The target is a thioredoxin domain-containing protein from unclassified Betaproteobacteria.

Target sequence: MGEALKRNDGLLVICLCAAWCYVCNDFQPVVARMALADGANRYLWLDIEDDAALADDIEIDNFPTFAVYRGGESLFFGVTRAQEGAVARTIAALAQSDARPIEVPEAVAKLPAALASATQSG

Starting antibody Fv, numbered sequentially along each chain: VH: QVQLQESGPGLVKPSETLSVTCTVSGGSISSSNYYWGWIRQPPGKGLEWIGSIYQGDVTYYNPSLKSRVTISVDTSKNQFSLKLSSVTAADTAVYYCARRRVYEDGKILEGDHNYFDHWGQGTLVTVSS VL: DIQMTQSPSTLSASVGDSVTITCRASQSINSVLAWYQQKPGKAPKLLIYKASSLQSGVPSRFSGSGSGTEFTLTISSLQPDDFATYYCQQYKTAPFTFGQGTKLEIK

Computed backbone of the complex, before any changes:
Amino acid sequence: MGEALKRNDGLLVICLCAAWCYVCNDFQPVVARMALADGANRYLWLDIEDDAALADDIEIDNFPTFAVYRGGESLFFGVTRAQEGAVARTIAALAQSDARPIEVPEAVAKLPAALASATQSG
Amino acid sequence: QVQLQESGPGLVKPSETLSVTCTVSGGSISSSNYYWGWIRQPPGKGLEWIGSIYQGDVTYYNPSLKSRVTISVDTSKNQFSLKLSSVTAADTAVYYCARRRVYEDGKILEGDHNYFDHWGQGTLVTVSS
Amino acid sequence: DIQMTQSPSTLSASVGDSVTITCRASQSINSVLAWYQQKPGKAPKLLIYKASSLQSGVPSRFSGSGSGTEFTLTISSLQPDDFATYYCQQYKTAPFTFGQGTKLEIK
Repeated sequence: MGEALKRNDGLLVICLCAAWCYVCNDFQPVVARMALADGANRYLWLDIEDDAALADDIEIDNFPTFAVYRGGESLFFGVTRAQEGAVARTIAALAQSDARPIEVPEAVAKLPAALASATQSG
Repeated sequence: QVQLQESGPGLVKPSETLSVTCTVSGGSISSSNYYWGWIRQPPGKGLEWIGSIYQGDVTYYNPSLKSRVTISVDTSKNQFSLKLSSVTAADTAVYYCARRRVYEDGKILEGDHNYFDHWGQGTLVTVSS
Repeated sequence: DIQMTQSPSTLSASVGDSVTITCRASQSINSVLAWYQQKPGKAPKLLIYKASSLQSGVPSRFSGSGSGTEFTLTISSLQPDDFATYYCQQYKTAPFTFGQGTKLEIK
């Protein structure tokens, strides 16, 4: 966790979801498969209840919601279709060198640092 | 600490299915902290990644072999297995099982660790009449 | 598929020498590259990951460098134990492909 979050060569891709959501349950293996095939980016699955210490202050209206970062800067925060192709295209676009940081709620902007602190204590 | 040991048939006839099993000790095959993979090496040649499995059901296979490959898990025996169908002499190789580290709590599916830090000893499978 | 090409195919050197093995990718793999050592009849052993990070327990005479498409493994002050075959592996995009290997032989 901490090692992955300190590396800023690629994207940090966070999927915010819930275990009680059928769309999320069906989608989690899809994200895992994407990670198995993609060595350039780091993928994180956060459950809004099980990981409430990290996610509680993040307002989530629908699932799945992605937050994507490079070097700690927010590049994307929003709901996506729960489809591998849709997410892969978004990640590919954000991986381009011309992707620009966006403004996000403070809790979202701070999420990479919060994750780094949690794994350091391990 | 963790140890991986392959076992297999040694000899398989052409057109049949090659089956190799990896027994894991010193760790759990169901651990959210590890991906499990198969790599093969034809005698005197280089290494070819076959595929990986996570938590018993999420797989990714080399496209060159995808139509013939199945990787599966038996959690009760702490084992994972490779089946390769319709084999030919080109499938003669030493088959290695291997582990790669993921993220400690199993929530990050880190792609930047798709290298293998622990390997079994390998088992030679020869495809011959 | 990303092809990995190693050079040289065979390298002869003496104990105490420093050697460099090169690995080239057919397209950029950033720094997402590993190096392995393999001795006859044995499984490969991870030496370097992320192009330059030394795996725990590997002697510091091993070092890696490079990014993009060009990578090197350098072994300084060769020891008898270092005569083996070395493989690079890209792990940026599946299928995760290996170089064809470099055999380091004693002169």

All structures and binding outcomes described here are computed predictions, not measurements.

## Candidate 1

Heavy-chain Ile108Leu alters a residue resting on target Leu44, and light-chain Val32Leu enlarges one against target Gly39 and Ala40. The candidate ranks lower than its parent, the starting design, and is set aside. It has no reliable modelled pose, so the cause is unclear.

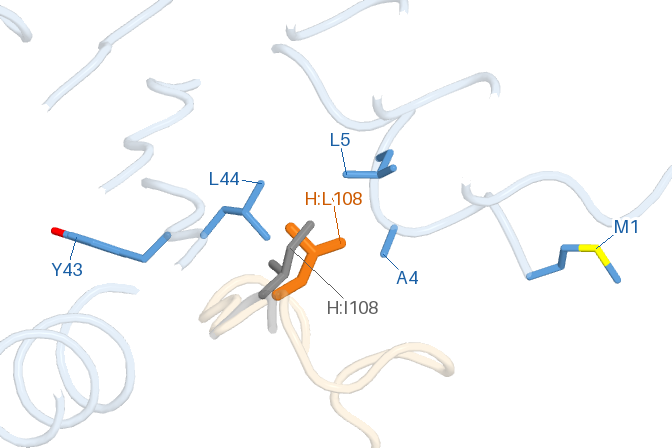
Heavy-chain Ile108Leu near target Met1 and Leu44, with the old side chain gray, the new one orange and target residues blue. Throughout, dashed lines are the polar contacts of just the one model drawn; the text goes by what most predictions agree on, which may be fewer bonds.

## Candidate 2

Heavy-chain Tyr54Arg and light-chain Tyr49Met replace rings that graze target Leu36 and Arg7, respectively. Heavy-chain Ile108Ala trims the side chain on target Leu44, and light-chain Tyr91Arg changes a backbone partner of target Gly39. Predicted binding is far weaker, and the parent stays. No dependable pose emerges to show which mutation is responsible.

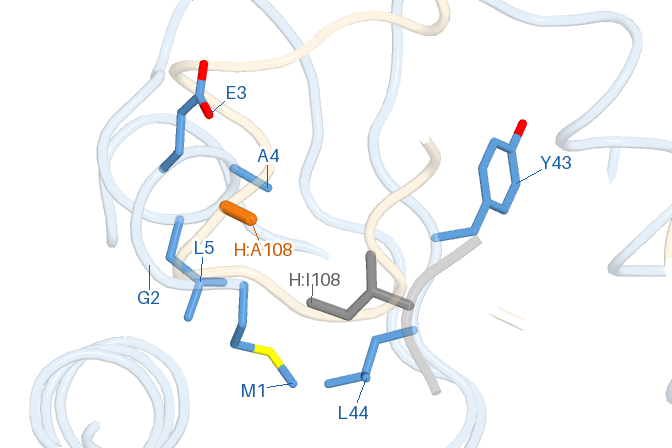
Heavy-chain Ile108Ala, overlaid on the parent's pose, near target Met1 and Leu44.

## Candidate 3

Heavy-chain Val58Ile enlarges a residue on the target helix spanning Pro29 to Leu36. Heavy-chain Glu110Asp shortens an acid with only marginal contacts, and light-chain Lys92Tyr changes a residue against target Gly39 and Ala40. Predicted affinity increases, making this the new parent.

Heavy-chain Asp110 forms a salt bridge with target Arg42. Light-chain Tyr92 adds a backbone hydrogen bond to target Ala40, although light-chain Tyr91 loses its bond to target Gly39. The new polar contacts may explain the gain.

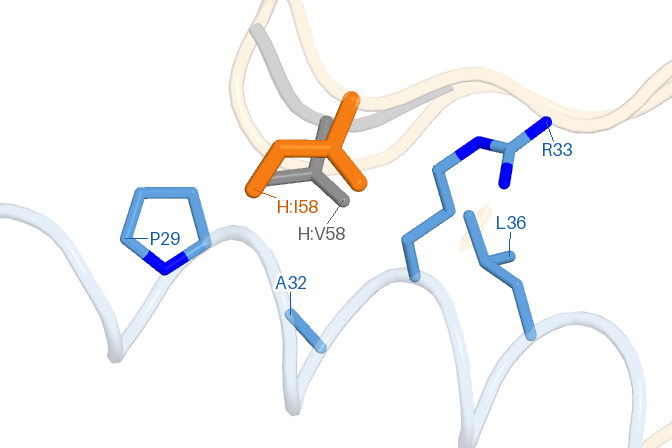
Heavy-chain Val58Ile beside target Pro29, Ala32, Arg33 and Leu36.

## Candidate 4

Heavy-chain Tyr60Leu removes a ring from target Arg33, Leu36 and Ala37, while light-chain Phe96Trp enlarges one on target Ala37. Heavy-chain Ile108Thr changes the residue against target Met1 and Leu44. The combination is predicted to stabilize the complex and is carried forward.

Light-chain Trp96 and heavy-chain Leu60 both cover target Leu36 and Ala37. Better burial of this nonpolar patch may outweigh the looser fit of heavy-chain Thr108.

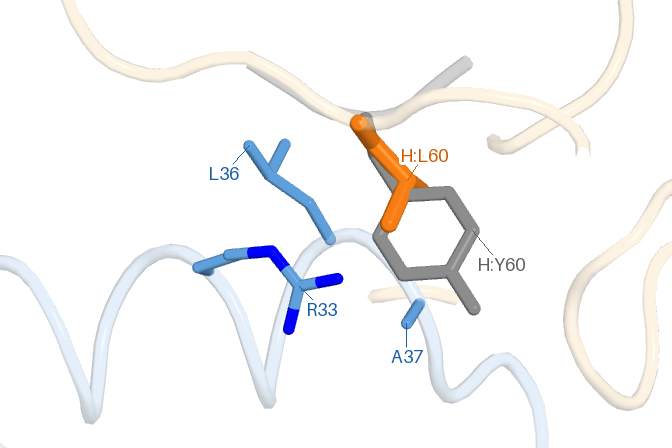
Heavy-chain Tyr60Leu beside target Arg33, Leu36 and Ala37.

## Candidate 5

Heavy-chain Tyr35Phe and Asn114His alter residues that respectively touch and hydrogen-bond to target Leu36. Heavy-chain Thr59Glu changes one whose backbone bonds to target Arg33, and light-chain Val32Tyr adds bulk by target Gly39. This candidate ranks far lower and is dropped. No convincing pose is found, leaving crowding near the target loop as only one possibility.

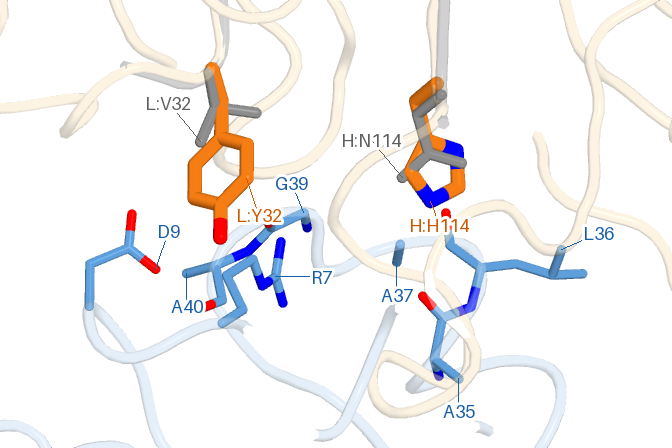
Heavy-chain Asn114His and light-chain Val32Tyr, overlaid on the parent's pose, near target Leu36 and Gly39.

## Candidate 6

Three heavy-chain mutations line the target helix: Ile58Phe at target Arg33 and Leu36, Leu60Ile at target Leu36 and Ala37, and Leu109Tyr at target Ala32 and Ala35. Predicted affinity decreases sharply, so the parent remains.

Heavy-chain Phe58 only skims the helix, whereas the other two residues keep their contacts and heavy-chain Tyr109 adds packing against target Tyr43. A poorly fitting ring at position 58, or a hydroxyl in nonpolar surroundings at 109, could be the cost.

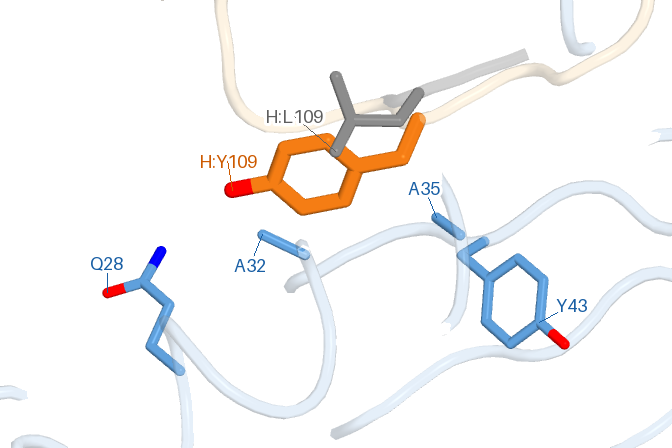
Heavy-chain Leu109Tyr among target Gln28, Ala32, Ala35 and Tyr43.

## Candidate 7

Heavy-chain Thr108Leu replaces a residue that brushes target Tyr43 and Leu44, and light-chain Val32Leu lengthens one on target Gly39. The pair is predicted to strengthen binding and joins the parent.

Heavy-chain Leu108 nestles among target Met1, Ala4, Arg42 and Leu44, plausibly burying more nonpolar surface, while light-chain Leu32 stays on target Gly39. The same two leucines rank lower in candidate 1, so their value apparently depends on the surrounding sequence.

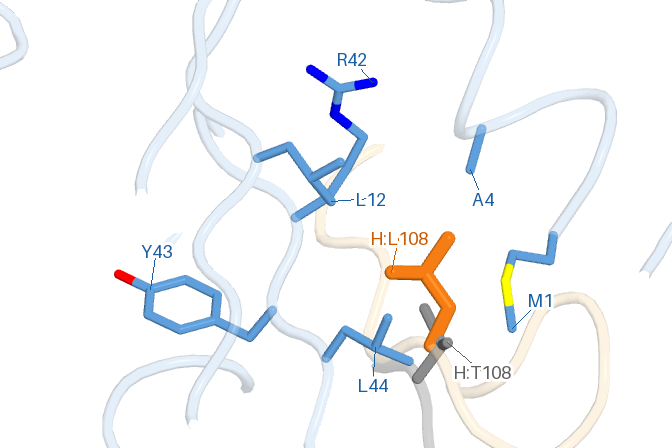
Heavy-chain Thr108Leu among target Met1, Ala4, Arg42 and Leu44.

## Candidate 8

Heavy-chain Tyr35His and Arg100Gln alter neighbors of target Leu36, and light-chain Tyr91Pro one of target Gly39. Heavy-chain Leu109Glu puts a charge where leucine covers target Ala32 and Ala35. Together they are predicted to destabilize the complex greatly, and none is kept.

Heavy-chain Glu109 loses both alanine contacts and the backbone hydrogen bond to target Tyr43. A carboxylate is costly to bury, making this a likely contributor.

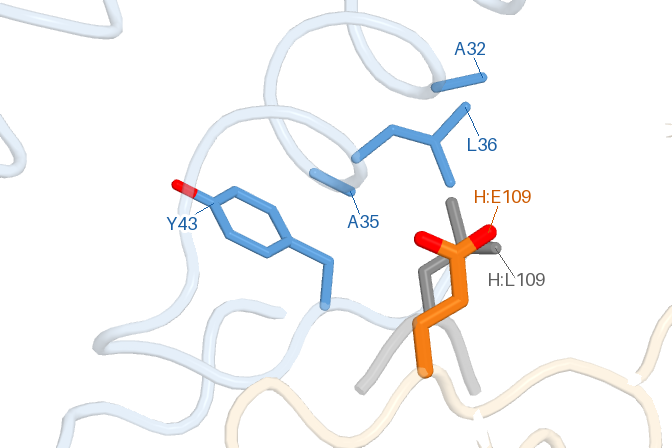
Heavy-chain Leu109Glu near target Ala32, Ala35 and Tyr43.

## Candidate 9

Heavy-chain Tyr35Gly and Tyr54Lys remove two rings from target Leu36. Heavy-chain Leu109Thr shrinks the residue on target Ala32 and Ala35, and light-chain Tyr92Asp replaces the ring on target Ala40. The parent is retained, as predicted binding is much weaker. The antibody cannot be placed reliably, perhaps because so much nonpolar packing disappears at once.

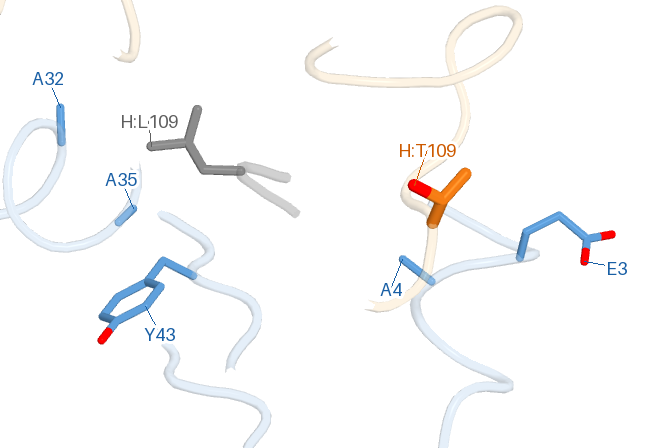
Heavy-chain Leu109Thr, overlaid on the parent's pose, near target Ala32, Ala35 and Tyr43.

## Candidate 10

Heavy-chain Asp112Glu lengthens an acid paired with target Arg7, and light-chain Trp96Gly removes the side chain covering target Leu36 and Ala37. Predicted affinity decreases, and both are discarded. The salt bridge survives, but the glycine makes no lasting contact, which points to the missing indole as the likelier cause.

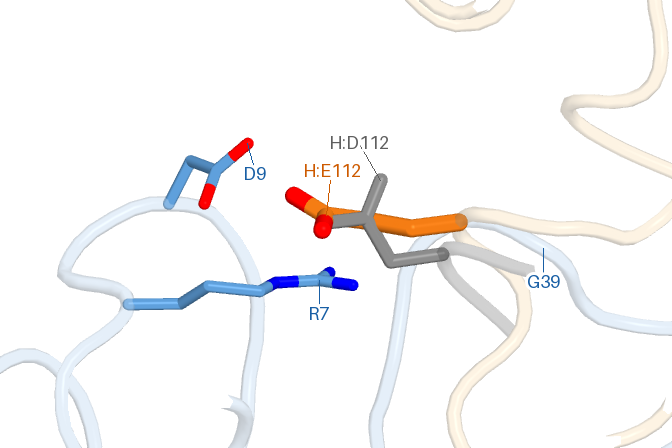
Heavy-chain Asp112Glu near target Arg7, Asp9 and Gly39.

## Candidate 11

Heavy-chain Tyr35Leu changes a contact with target Leu36, and light-chain Tyr92Phe removes the hydroxyl from the ring on target Ala40. Predicted binding is essentially unchanged, and the parent stays. Both replacements preserve their contacts, suggesting that neither hydroxyl is essential.

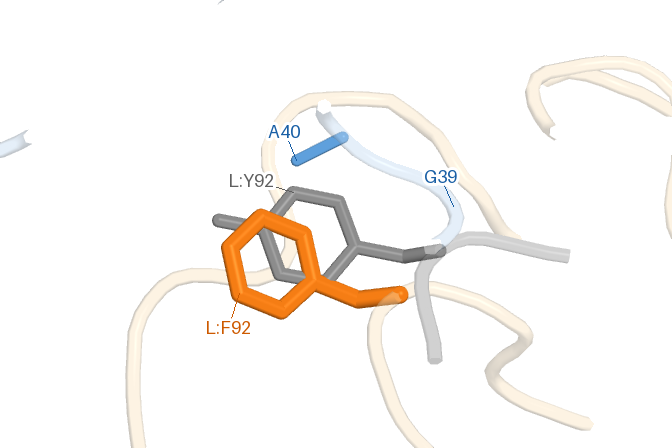
Light-chain Tyr92Phe beside target Gly39 and Ala40.

## Candidate 12

Heavy-chain Asp105Leu replaces a hydrogen-bond partner of target Met1, and heavy-chain Leu108Tyr enlarges the residue on target Ala4 and Leu44. Heavy-chain Gly111Ser adds a side chain near target Asp38, while light-chain Trp96Phe shrinks the ring on target Leu36 and Ala37. The candidate ranks lower and is not adopted.

Heavy-chain Ser111 bonds to the backbone of target Asp38, and heavy-chain Tyr108 trades target Ala4 and Arg42 for Leu5 and Leu115. These contacts may not repay the looser packing of light-chain Phe96, the lost bond to target Met1 and a lost salt bridge between heavy-chain Asp110 and target Arg7.

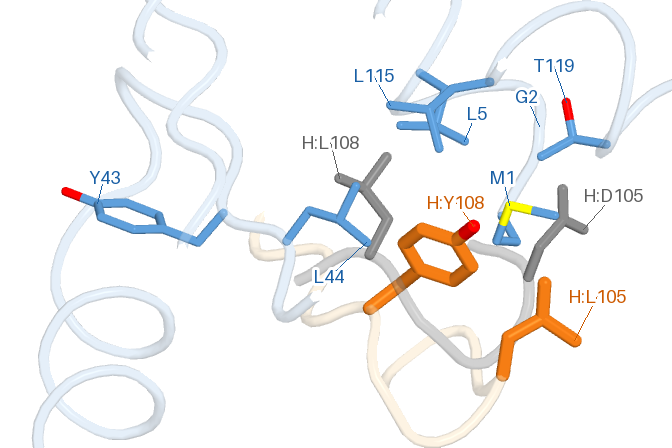
Heavy-chain Leu108Tyr and Asp105Leu near target Met1, Leu5, Leu44 and Leu115.

## Candidate 13

Heavy-chain Gly111Asp and light-chain Leu32Tyr both enlarge residues beside target Gly39. They are predicted to weaken binding severely and are rejected.

Both new side chains touch the target loop, but heavy-chain Asp105 leaves target Met1, and light-chain Lys50 nears the like-charged target Arg7. The added bulk may shift the antibody out of position.

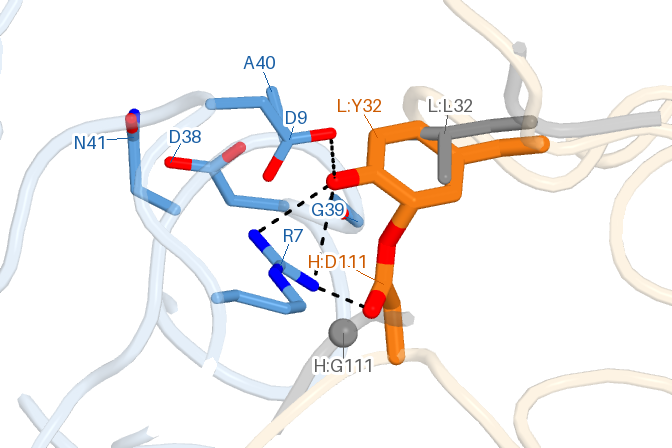
Heavy-chain Gly111Asp and light-chain Leu32Tyr near target Arg7, Asp38, Gly39 and Ala40.

## Candidate 14

Heavy-chain Gly111Arg and light-chain Leu32Phe alter the same two neighbors of target Gly39. Heavy-chain Ile58Leu changes a contact with target Pro29 and Arg33, and heavy-chain Glu104Met one with target Met1. The result ranks far lower, leaving the parent in place. There is no trustworthy pose, though the resemblance to candidate 13 suggests crowding.

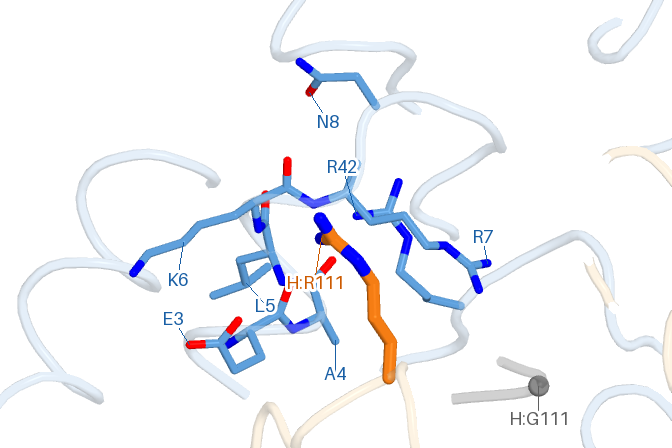
Heavy-chain Gly111Arg, overlaid on the parent's pose, near target Ala4, Arg7 and Arg42.

## Candidate 15

Heavy-chain Tyr35Leu and Glu104Lys change residues on target Leu36 and Met1, respectively. Heavy-chain Lys107Met gives up a salt bridge with target Asp51, and heavy-chain Leu109Phe enlarges the residue on target Ala32 and Ala35. Predicted binding is stronger, and all four are kept.

Heavy-chain Phe109 extends its reach to target Leu36, and heavy-chain Met107 lies against target Trp45 with a backbone hydrogen bond. Heavy-chain Leu35 stays on target Leu36, while heavy-chain Lys104 has no stable contact. Added nonpolar packing probably outweighs the lost charge pair, though no single mutation can be credited.

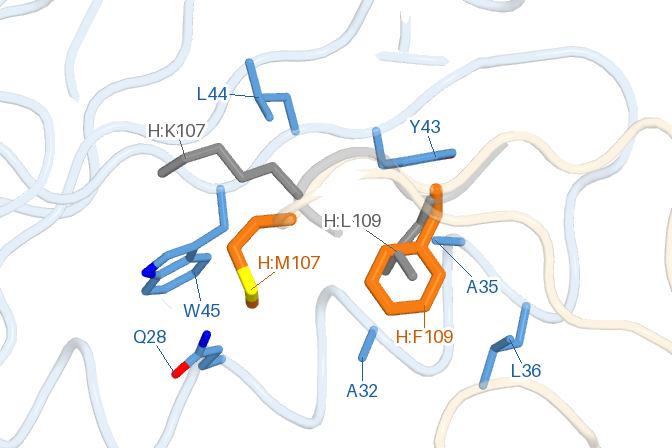
Heavy-chain Leu109Phe and Lys107Met near target Ala32, Leu36, Tyr43 and Trp45.

## What the predictions favor

Candidate 15 is the best design overall and ranks far higher than the start, building on candidates 3, 4 and 7.

Final sequences: VH: QVQLQESGPGLVKPSETLSVTCTVSGGSISSSNYLWGWIRQPPGKGLEWIGSIYQGDITLYNPSLKSRVTISVDTSKNQFSLKLSSVTAADTAVYYCARRRVYKDGMLFDGDHNYFDHWGQGTLVTVSS VL: DIQMTQSPSTLSASVGDSVTITCRASQSINSLLAWYQQKPGKAPKLLIYKASSLQSGVPSRFSGSGSGTEFTLTISSLQPDDFATYYCQQYYTAPWTFGQGTKLEIK

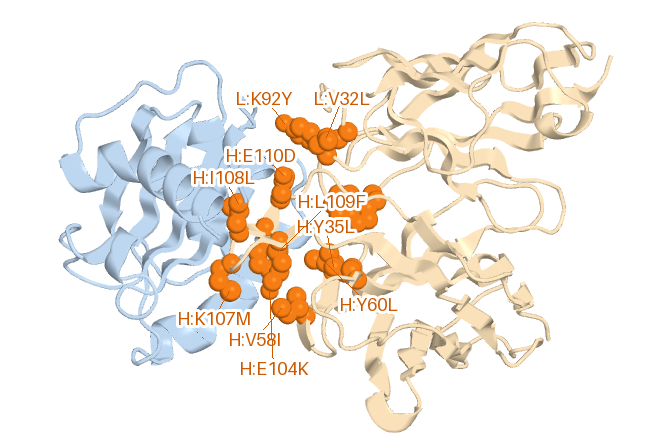
The final complex, with the target pale blue, the antibody pale orange and side chains that differ from the start as orange spheres.

The predictions favor nonpolar cover over the target helix around Leu36 and Ala37, supplied by heavy-chain Leu35, Tyr54, Ile58, Leu60 and Phe109 and light-chain Trp96. Heavy-chain Met107 and Phe109 form backbone hydrogen bonds with the target strand at Trp45 and Tyr43, and heavy-chain Leu108 packs against target Leu44 between them. Acids at heavy-chain 110 and 112 suit target Arg7, while the backbones of light-chain Tyr92 and Ala94 hold target Gly39 and Ala37.

The predictions disfavor polar or charged groups at heavy-chain 109, a smaller residue than tryptophan at light-chain 96, aromatic rings at light-chain 32, and replacement of heavy-chain Gly111. Each of these patterns comes from mutations made in combination, so it may change with the surrounding sequence.